# Reshaping a nanobody against a DUF3717 protein

The target is a DUF3717 domain-containing protein from Burkholderiales, and the binder is a 122-residue nanobody. All structures and binding effects here are model predictions, so experiments might show something different.

Target sequence: MADITLTELEAAINYWRSVSPAAGDEMKLCREASALSRPYALMIVEHASSVSLTALDDAARSAWEAYQRHRG

Starting nanobody: QVQLQESGGGLVQPGGSLRLSCAASGFTDPLAVMSWVRQAPGEGREWVSAILVAGDDPYYADSVKGRFTIARDNVKNTLYLLMDSLKSDDTAVYYCARITYNSRTGELHYIWGQGTQVTVSS

Structure prediction before any mutation:
Amino acid sequence: MADITLTELEAAINYWRSVSPAAGDEMKLCREASALSRPYALMIVEHASSVSLTALDDAARSAWEAYQRHRG
Amino acid sequence: QVQLQESGGGLVQPGGSLRLSCAASGFTDPLAVMSWVRQAPGEGREWVSAILVAGDDPYYADSVKGRFTIARDNVKNTLYLLMDSLKSDDTAVYYCARITYNSRTGELHYIWGQGTQVTVSS
Repeated sequence: MADITLTELEAAINYWRSVSPAAGDEMKLCREASALSRPYALMIVEHASSVSLTALDDAARSAWEAYQRHRG
Repeated sequence: QVQLQESGGGLVQPGGSLRLSCAASGFTDPLAVMSWVRQAPGEGREWVSAILVAGDDPYYADSVKGRFTIARDNVKNTLYLLMDSLKSDDTAVYYCARITYNSRTGELHYIWGQGTQVTVSS
């Protein structure tokens, strides 16, 4: 169980943007990147340094975990 | 270089509705956070809602969930806050803000609009 930093969330968002671009439009996020965008925005507005995996909703958690499995 | 200008504030009765607009000079960073922040007289700032430029899953403060809706028009480069079921507690200056994160330095960069007054009078 690890807390996720803002930098790590951004890396996950950018990973999904690179491998699964939504309709070829860089100003749109695919499903996985979109799910991660909410906790990313929240951390920024609240000045949070990290978010726990348990605080993510199901879609965000699935996107994060799939990204982590890809990293190895 | 991005500039923000709010409009749409005014005087409204409790239970009423308003739509705030934030005209931006451009939405060029897909990971920029566009947000609405409010400040009531004598109080600190409260983040009301936020959404990434490229995102479609917004954040809302508990105090406004179910009553306010953030929306973005990428053709017009305009951010909206649709406010329904307004209460006297919602009286504040509402600011549009754009925040970007530099992951290399760990720094946040803020651009603020000038604010628009919303007054909900009973």

Numbering runs sequentially along each chain, without an antibody scheme.

All three binding loops meet the largely helical site. In CDR1, Pro30 lies against target Arg17 and Met27, and Val33 against target Ala41 and Ile44. In CDR2, Leu52 rests on target Ser37, Tyr40 and Ala41, while Ala54 shares a backbone hydrogen bond with target Leu29. In CDR3, Tyr101 and Ser103 hydrogen-bond to target Thr7 and Glu10, respectively.

This design is the current lead until a variant beats it. Only then are changes carried forward.

## Leucine 52 to tryptophan, tyrosine 101 to valine, leucine 108 to serine

Problem: What happens when CDR2 gains bulk and CDR3 loses it?

Solution: The variant comes out far behind in the prediction, with no reliable placement on the target. Tryptophan may crowd the helix around target Tyr40, while the smaller residues may uncover target Leu6 and Ile44. The effects cannot be separated.

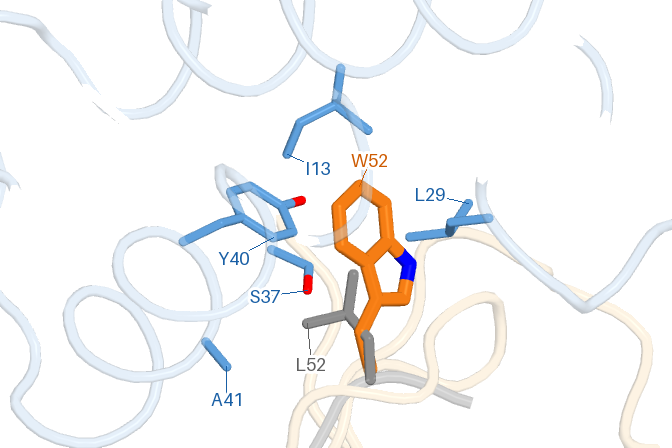
Leucine 52 to tryptophan near target Ser37, Tyr40 and Ala41, with the old side chain gray, the new one orange and target residues blue. These views use one predicted model apiece and draw its polar contacts as dashes; the discussion ignores those that don't recur across predictions.

## Valine 53 to phenylalanine, tyrosine 101 to proline, serine 103 to glycine

Problem: How does a CDR2 ring combine with altered backbone freedom in CDR3?

Solution: It is expected to hurt. Pro101 finds nonpolar contacts, but the hydrogen bonds to target Thr7 and Glu10 disappear, as does the backbone bond to target Leu29. Closer contact between Phe53 and target Met27 apparently cannot compensate.

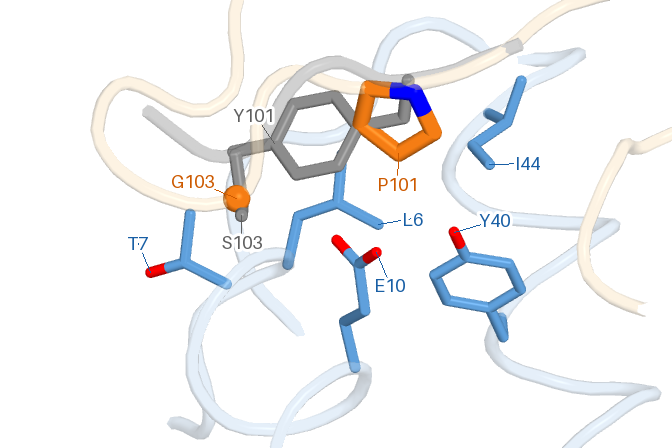
Tyrosine 101 to proline and serine 103 to glycine near target Leu6, Thr7 and Glu10.

## Aspartate 29 to tyrosine, proline 30 to leucine, alanine 54 to serine

Problem: What do larger CDR1 residues and a CDR2 hydroxyl do?

Solution: Predicted binding is about unchanged. Position 30 loses target Arg17, and Ser54 touches target Leu29 without the backbone bond. New contacts from framework Trp47 to target Leu42 and Glu46 may offset these losses.

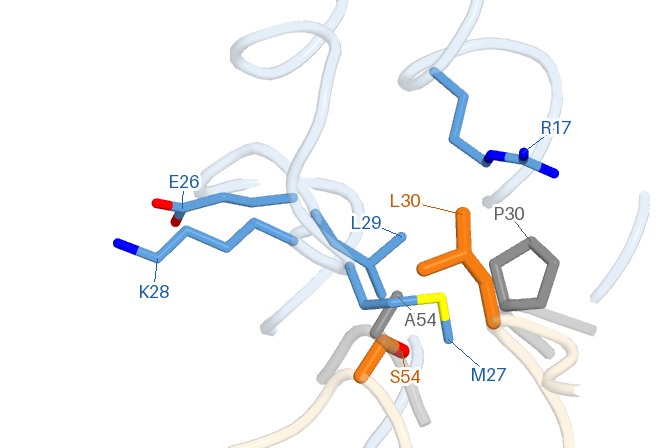
Alanine 54 to serine and proline 30 to leucine near target Arg17, Met27 and Leu29.

## Glycine 55 to alanine, aspartate 57 to asparagine, leucine 108 to glutamate

Problem: What if CDR2 gains a methyl and its negative charge partly shifts to CDR3?

Solution: The prediction stays about level. Asn57 hydrogen-bonds to target Ser34 and Ser37, and Glu108 to target His47. Lost contacts with target Ile13, Lys28 and Ala41 may cancel the gain.

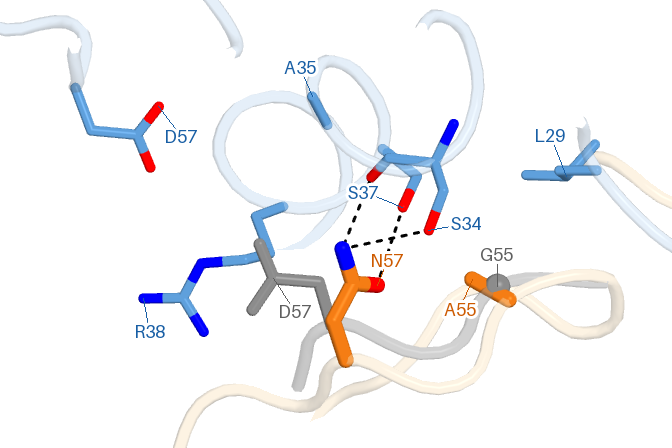
Aspartate 57 to asparagine and glycine 55 to alanine near target Ser34, Ser37 and Arg38.

## Glycine 55 to alanine

Problem: How does that CDR2 methyl fare alone?

Solution: The modelled interface improves, making this the current lead. Like glycine, Ala55 only grazes target Leu29 and Ser37, so it may act by restricting the loop's flexibility. Binder Trp47 gains target Leu42 and Glu46, and Tyr59 bonds to the backbone of target Arg38, although some other CDR2 contacts lapse.

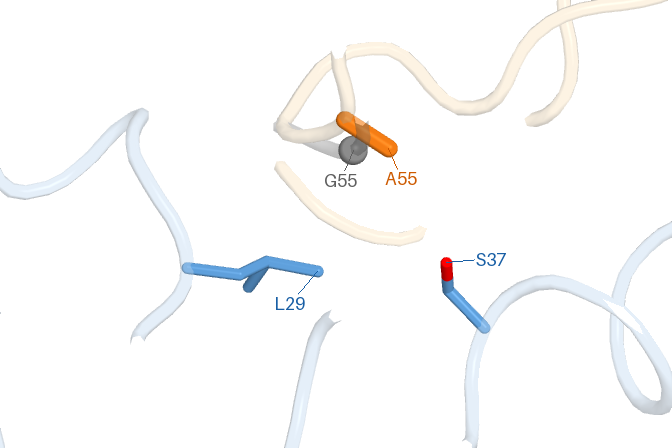
Glycine 55 to alanine near target Leu29 and Ser37.

## Leucine 52 to proline, aspartate 56 to serine, tyrosine 101 to phenylalanine

Problem: What follows from two smaller CDR2 residues and one fewer CDR3 hydroxyl?

Solution: These changes are predicted to weaken binding. Pro52 trades target Ser37 and Tyr40 for Ala41, and the backbone bond to target Leu29 goes, perhaps because proline distorts the loop. Phe101 cannot hydrogen-bond to target Thr7.

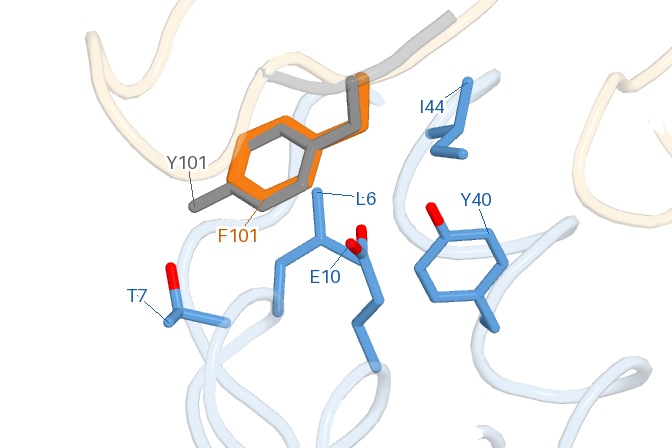
Tyrosine 101 to phenylalanine near target Leu6, Thr7 and Tyr40.

## Aspartate 29 to phenylalanine, proline 30 to tryptophan, serine 35 to leucine

Problem: Does a more hydrophobic CDR1 suit this surface?

Solution: The modelled interface deteriorates sharply. Phe29 and Leu35 find no lasting partner, and Trp30 keeps target Arg17 but loses Met27. Hydrophobic bulk generally pays only when buried, and little of this seems to be covered by the target.

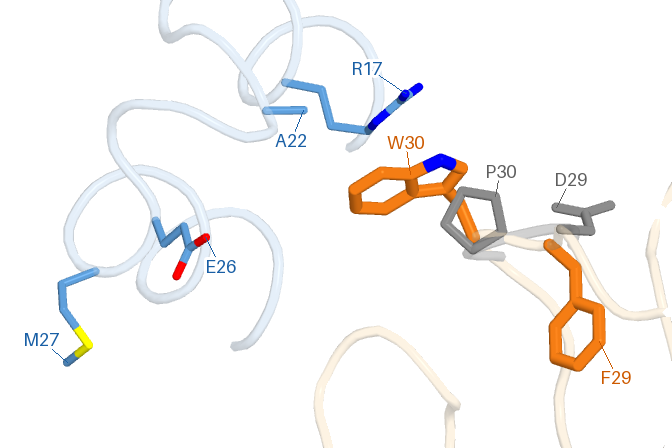
Proline 30 to tryptophan and aspartate 29 to phenylalanine near target Arg17 and Met27.

## Proline 30 to tyrosine, aspartate 57 to tryptophan, isoleucine 99 to valine

Problem: How do aromatics in CDR1 and CDR2 fare with a trimmed CDR3 residue?

Solution: They are expected to hurt greatly. Yet Tyr30 adds a bond to the backbone of target Glu26, Trp57 meets target Arg38, and Val99 retains target Ile44. The contacts do not explain the decline.

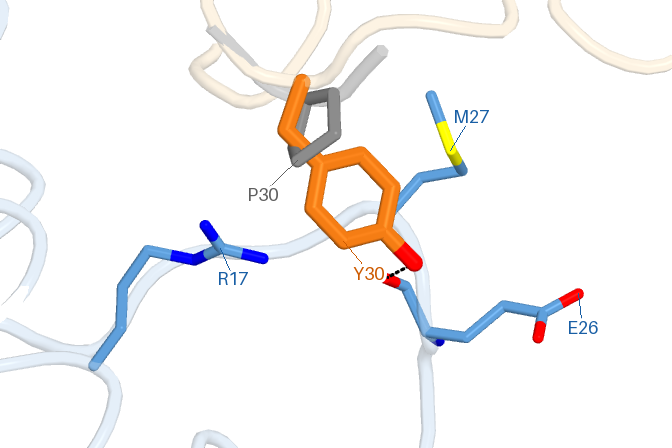
Proline 30 to tyrosine near target Arg17, Glu26 and Met27.

## Valine 33 to tyrosine, valine 53 to isoleucine, alanine 54 to leucine

Problem: What comes of enlarging three residues across CDR1 and CDR2?

Solution: Predicted binding is greatly diminished, and the nanobody's position becomes uncertain. Val33 already meets target Ala41 and Ile44, and Ala54 sits against target Met27 and Leu29, so crowding is a plausible cause.

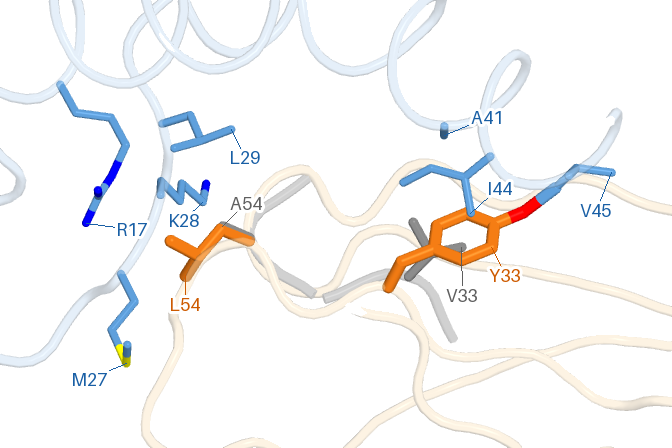
Alanine 54 to leucine and valine 33 to tyrosine near target Met27, Leu29, Ala41 and Ile44.

## Leucine 52 to glutamate

Problem: What does a negative charge do at this CDR2 position?

Solution: It is predicted to weaken binding severely. Glu52 hydrogen-bonds to target Ser37 but gives up Tyr40, and the backbone bond to target Leu29 is lost. Partly burying a carboxylate probably costs more than is recovered, even with a new salt bridge from binder Asp57 to target Arg38.

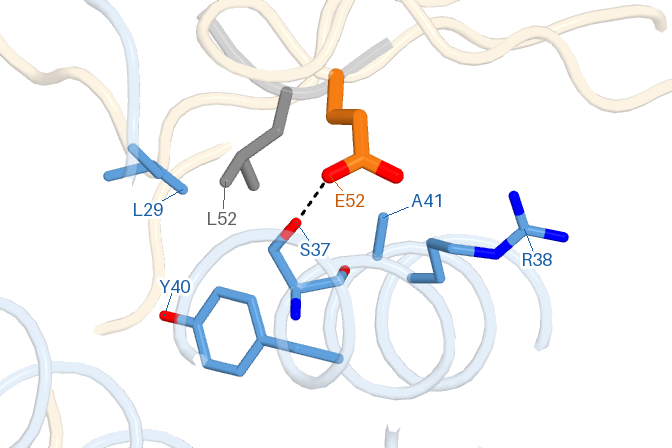
Leucine 52 to glutamate near target Ser37 and Tyr40.

## Tyrosine 101 to leucine

Problem: How does an aliphatic side chain compare with this CDR3 ring?

Solution: The two come out about even in the prediction. Leu101 still covers target Leu6 and Thr7 and also reaches Glu10. The hydrogen bond to target Thr7 is gone, suggesting that it is dispensable when leucine supplies the packing.

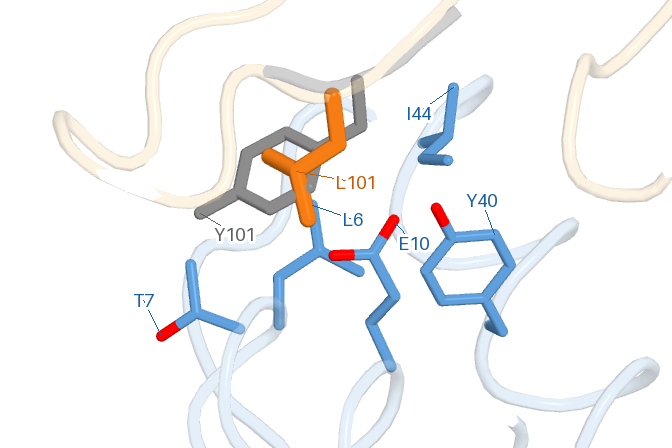
Tyrosine 101 to leucine near target Leu6, Thr7 and Glu10.

## Leucine 52 to isoleucine, alanine 54 to glycine, arginine 104 to alanine

Problem: What results from subtly reshaping CDR2 and removing a CDR3 charge?

Solution: This variant comes out ahead in the prediction and becomes the current lead. Ile52 adds target Ala41 to Ser37 and Tyr40. Gly54 keeps its backbone bond to target Leu29, which binder Pro30 and Leu31 now also touch. Position 104 has no lasting contact either way. A closer fit seems likely, but no single change can be credited.

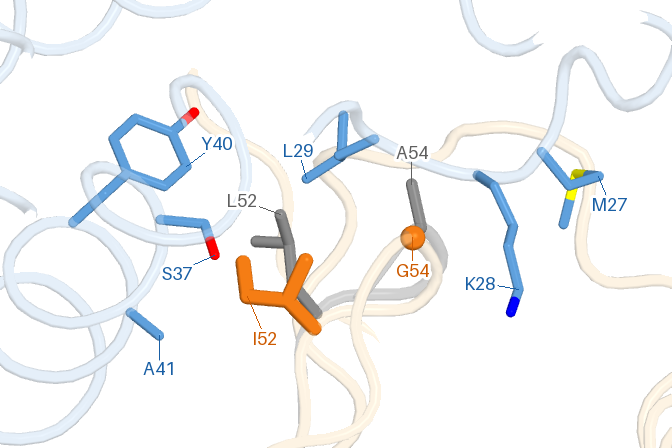
Leucine 52 to isoleucine and alanine 54 to glycine near target Leu29, Tyr40 and Ala41.

## Proline 30 to alanine

Problem: What is the effect of removing this CDR1 ring?

Solution: The change is expected to hurt. Proline lies against target Met27 and Leu29, whereas alanine merely brushes target Arg17. Binder Leu31 also loses target Leu29, so the ring may both supply contact and position its neighbor.

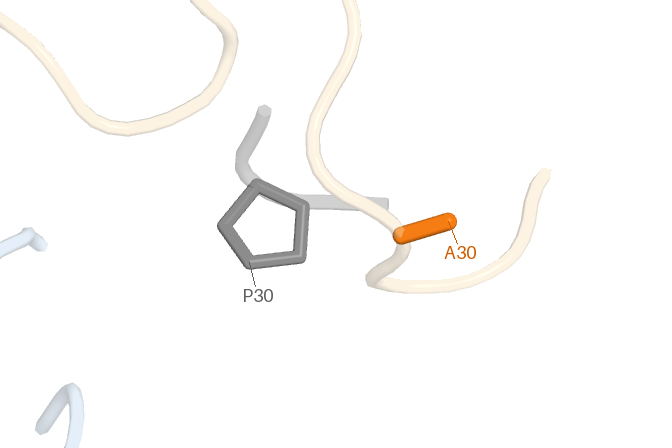
Proline 30 to alanine, with the old binder overlaid on the new pose.

## Isoleucine 52 to leucine, isoleucine 99 to leucine, leucine 108 to valine

Problem: How do conservative swaps in CDR2 and CDR3 fare?

Solution: The variant falls behind in the prediction. Leu52 loses target Ala41, while both CDR3 residues retain target Ile44 and Leu99 adds target Val45. All remain hydrophobic, which points to shape as the likely difference.

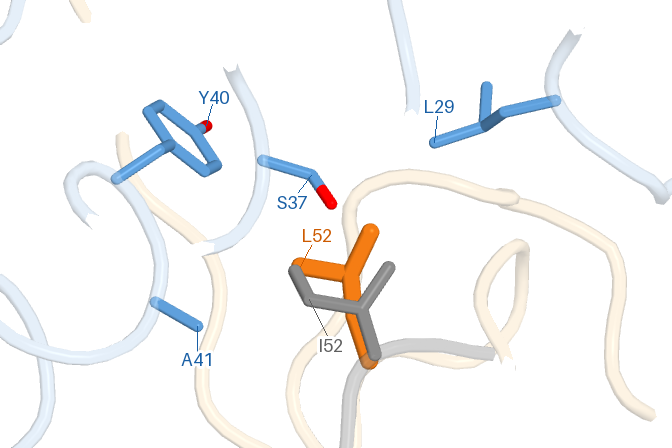
Isoleucine 52 to leucine near target Ser37, Tyr40 and Ala41.

## Tyrosine 59 to tryptophan, tyrosine 101 to phenylalanine, tyrosine 110 to histidine

Problem: What if other rings replace three tyrosines in CDR2 and CDR3?

Solution: They are predicted to diminish binding. Tyr59 spans target Arg38, Ala41 and Leu42, but tryptophan keeps only the last, suggesting a poorer fit. Phe101 broadens its contacts while losing the bond to target Thr7, and position 110 stays marginal.

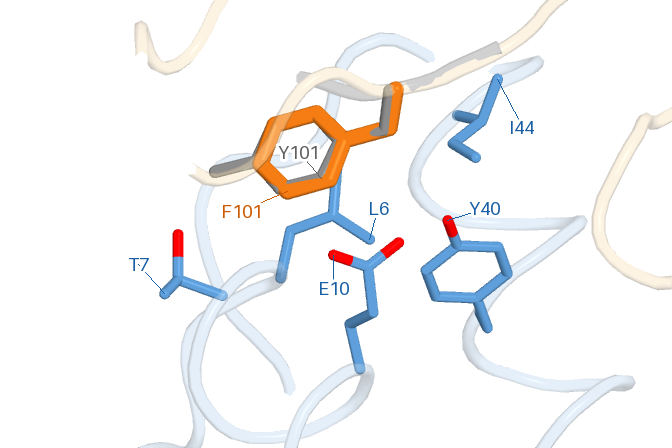
Tyrosine 101 to phenylalanine near target Thr7, Glu10 and Tyr40.

## Leucine 31 to threonine, alanine 50 to methionine, tyrosine 59 to aspartate

Problem: How do CDR1 and CDR2 take two small polar residues and a longer nonpolar one?

Solution: The modelled interface deteriorates. Thr31 exchanges target Glu10, Ile13 and Leu29 for Arg17. Asp59 forms a salt bridge with target Arg38 but leaves Ala41 and Leu42, which binder Met50 now touches. The new contacts seem a poor substitute for the old packing.

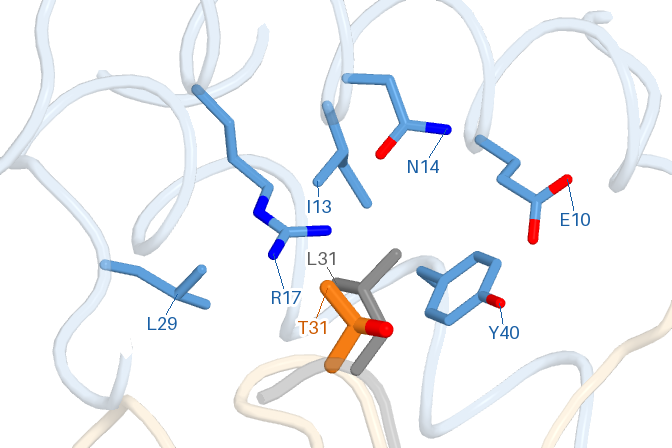
Leucine 31 to threonine near target Glu10, Ile13, Arg17 and Leu29.

## Glycine 54 to isoleucine, tyrosine 101 to threonine, leucine 108 to histidine

Problem: What does a branched CDR2 residue do alongside two polar CDR3 replacements?

Solution: The set is expected to hurt badly, and no dependable bound arrangement emerges. Isoleucine may obstruct the backbone's close approach to target Leu29, though disturbed CDR3 packing against target Leu6 and Ile44 could contribute.

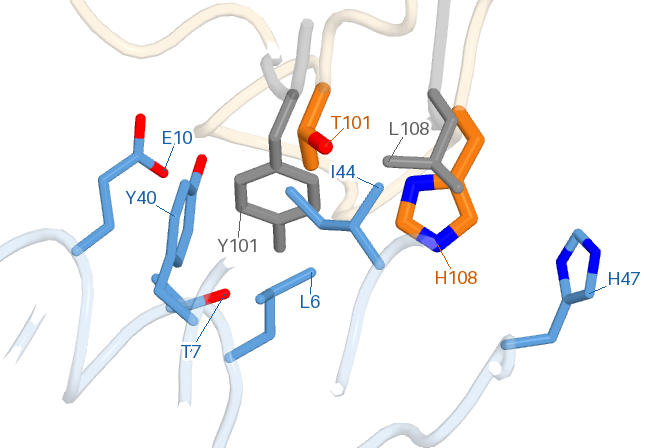
Tyrosine 101 to threonine and leucine 108 to histidine near target Leu6, Thr7 and Ile44.

## Valine 53 to leucine, proline 58 to arginine, leucine 108 to isoleucine

Problem: What happens when a positive charge in CDR2 accompanies two aliphatic swaps?

Solution: Together they are predicted to boost binding, and the variant becomes the current lead. The new residues hardly engage the target, and position 108 even loses target Ile44. The benefit may be indirect, since binder Asp57 now meets target Arg38 and binder Tyr110 hydrogen-bonds to target His47.

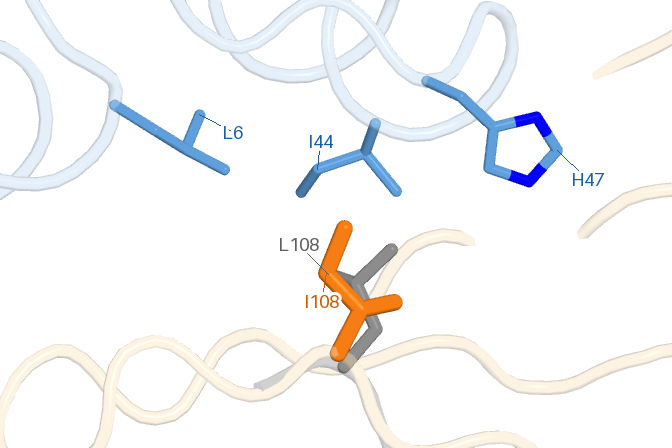
Leucine 108 to isoleucine near target Leu6, Ile44 and His47.

## Alanine 50 to lysine

Problem: Does a long, positive side chain suit the start of CDR2?

Solution: The variant lands far behind in the prediction. Lys50 takes over target Val45 from binder Trp47, and binder Val33 loses target Ile44. Its bulk and charge probably disrupt this nonpolar patch.

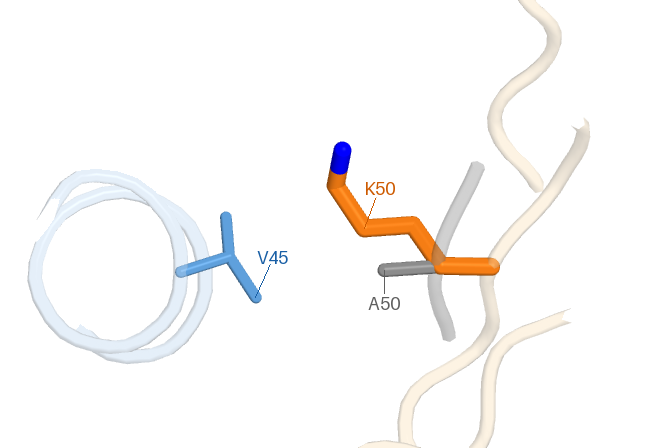
Alanine 50 to lysine near target Val45.

## The final design

The best design is the current lead, which comes out far ahead of the start in the prediction. It carries leucine 52 to isoleucine, valine 53 to leucine, alanine 54 to glycine, glycine 55 to alanine, proline 58 to arginine, arginine 104 to alanine and leucine 108 to isoleucine.

Final nanobody: QVQLQESGGGLVQPGGSLRLSCAASGFTDPLAVMSWVRQAPGEGREWVSAIILGADDRYYADSVKGRFTIARDNVKNTLYLLMDSLKSDDTAVYYCARITYNSATGEIHYIWGQGTQVTVSS

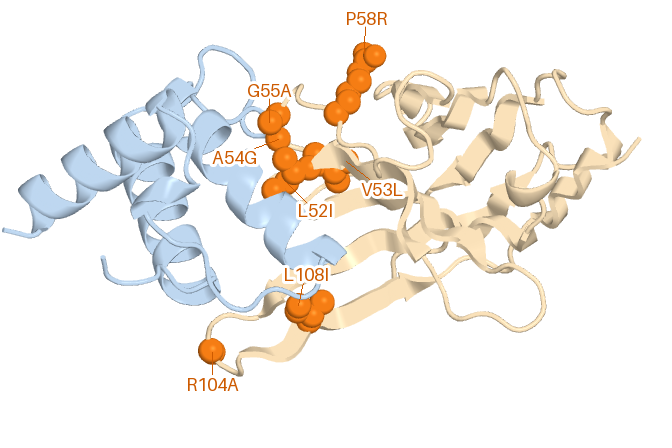
The final complex, with the target pale blue, the binder pale orange and side chains that differ from the start as orange spheres.

## What this target wants

The predictions favor nonpolar cover for the target helix around Tyr40, Ala41, Leu42, Ile44 and Val45, supplied by binder Val33, Trp47, Ile52, Tyr59 and Ile99. Position 52 does best with a medium, branched hydrophobic residue, and position 50 with a small one.

At the target loop holding Met27 and Leu29, they favor binder Pro30 and Leu31 for packing, a tiny residue at 54 that allows the backbone hydrogen bond, and alanine over glycine at 55.

Polar contacts complete the modelled interface. Binder Asp56 and Asp57 form salt bridges with target Lys28 and Arg38, while binder Tyr101, Ser103 and Tyr110 hydrogen-bond to target Thr7, Glu10 and His47, respectively. Leucine serves about as well at 101.

The clearest things to avoid are glutamate at 52, lysine at 50 and alanine at 30, each predicted to weaken binding alone. Aromatics at 30, 33 or 52 and bulky residues at 54 also look unfavorable, though they appear only alongside other changes. Overall, the predictions favor preserving snug packing over trading it for an extra hydrogen bond or salt bridge.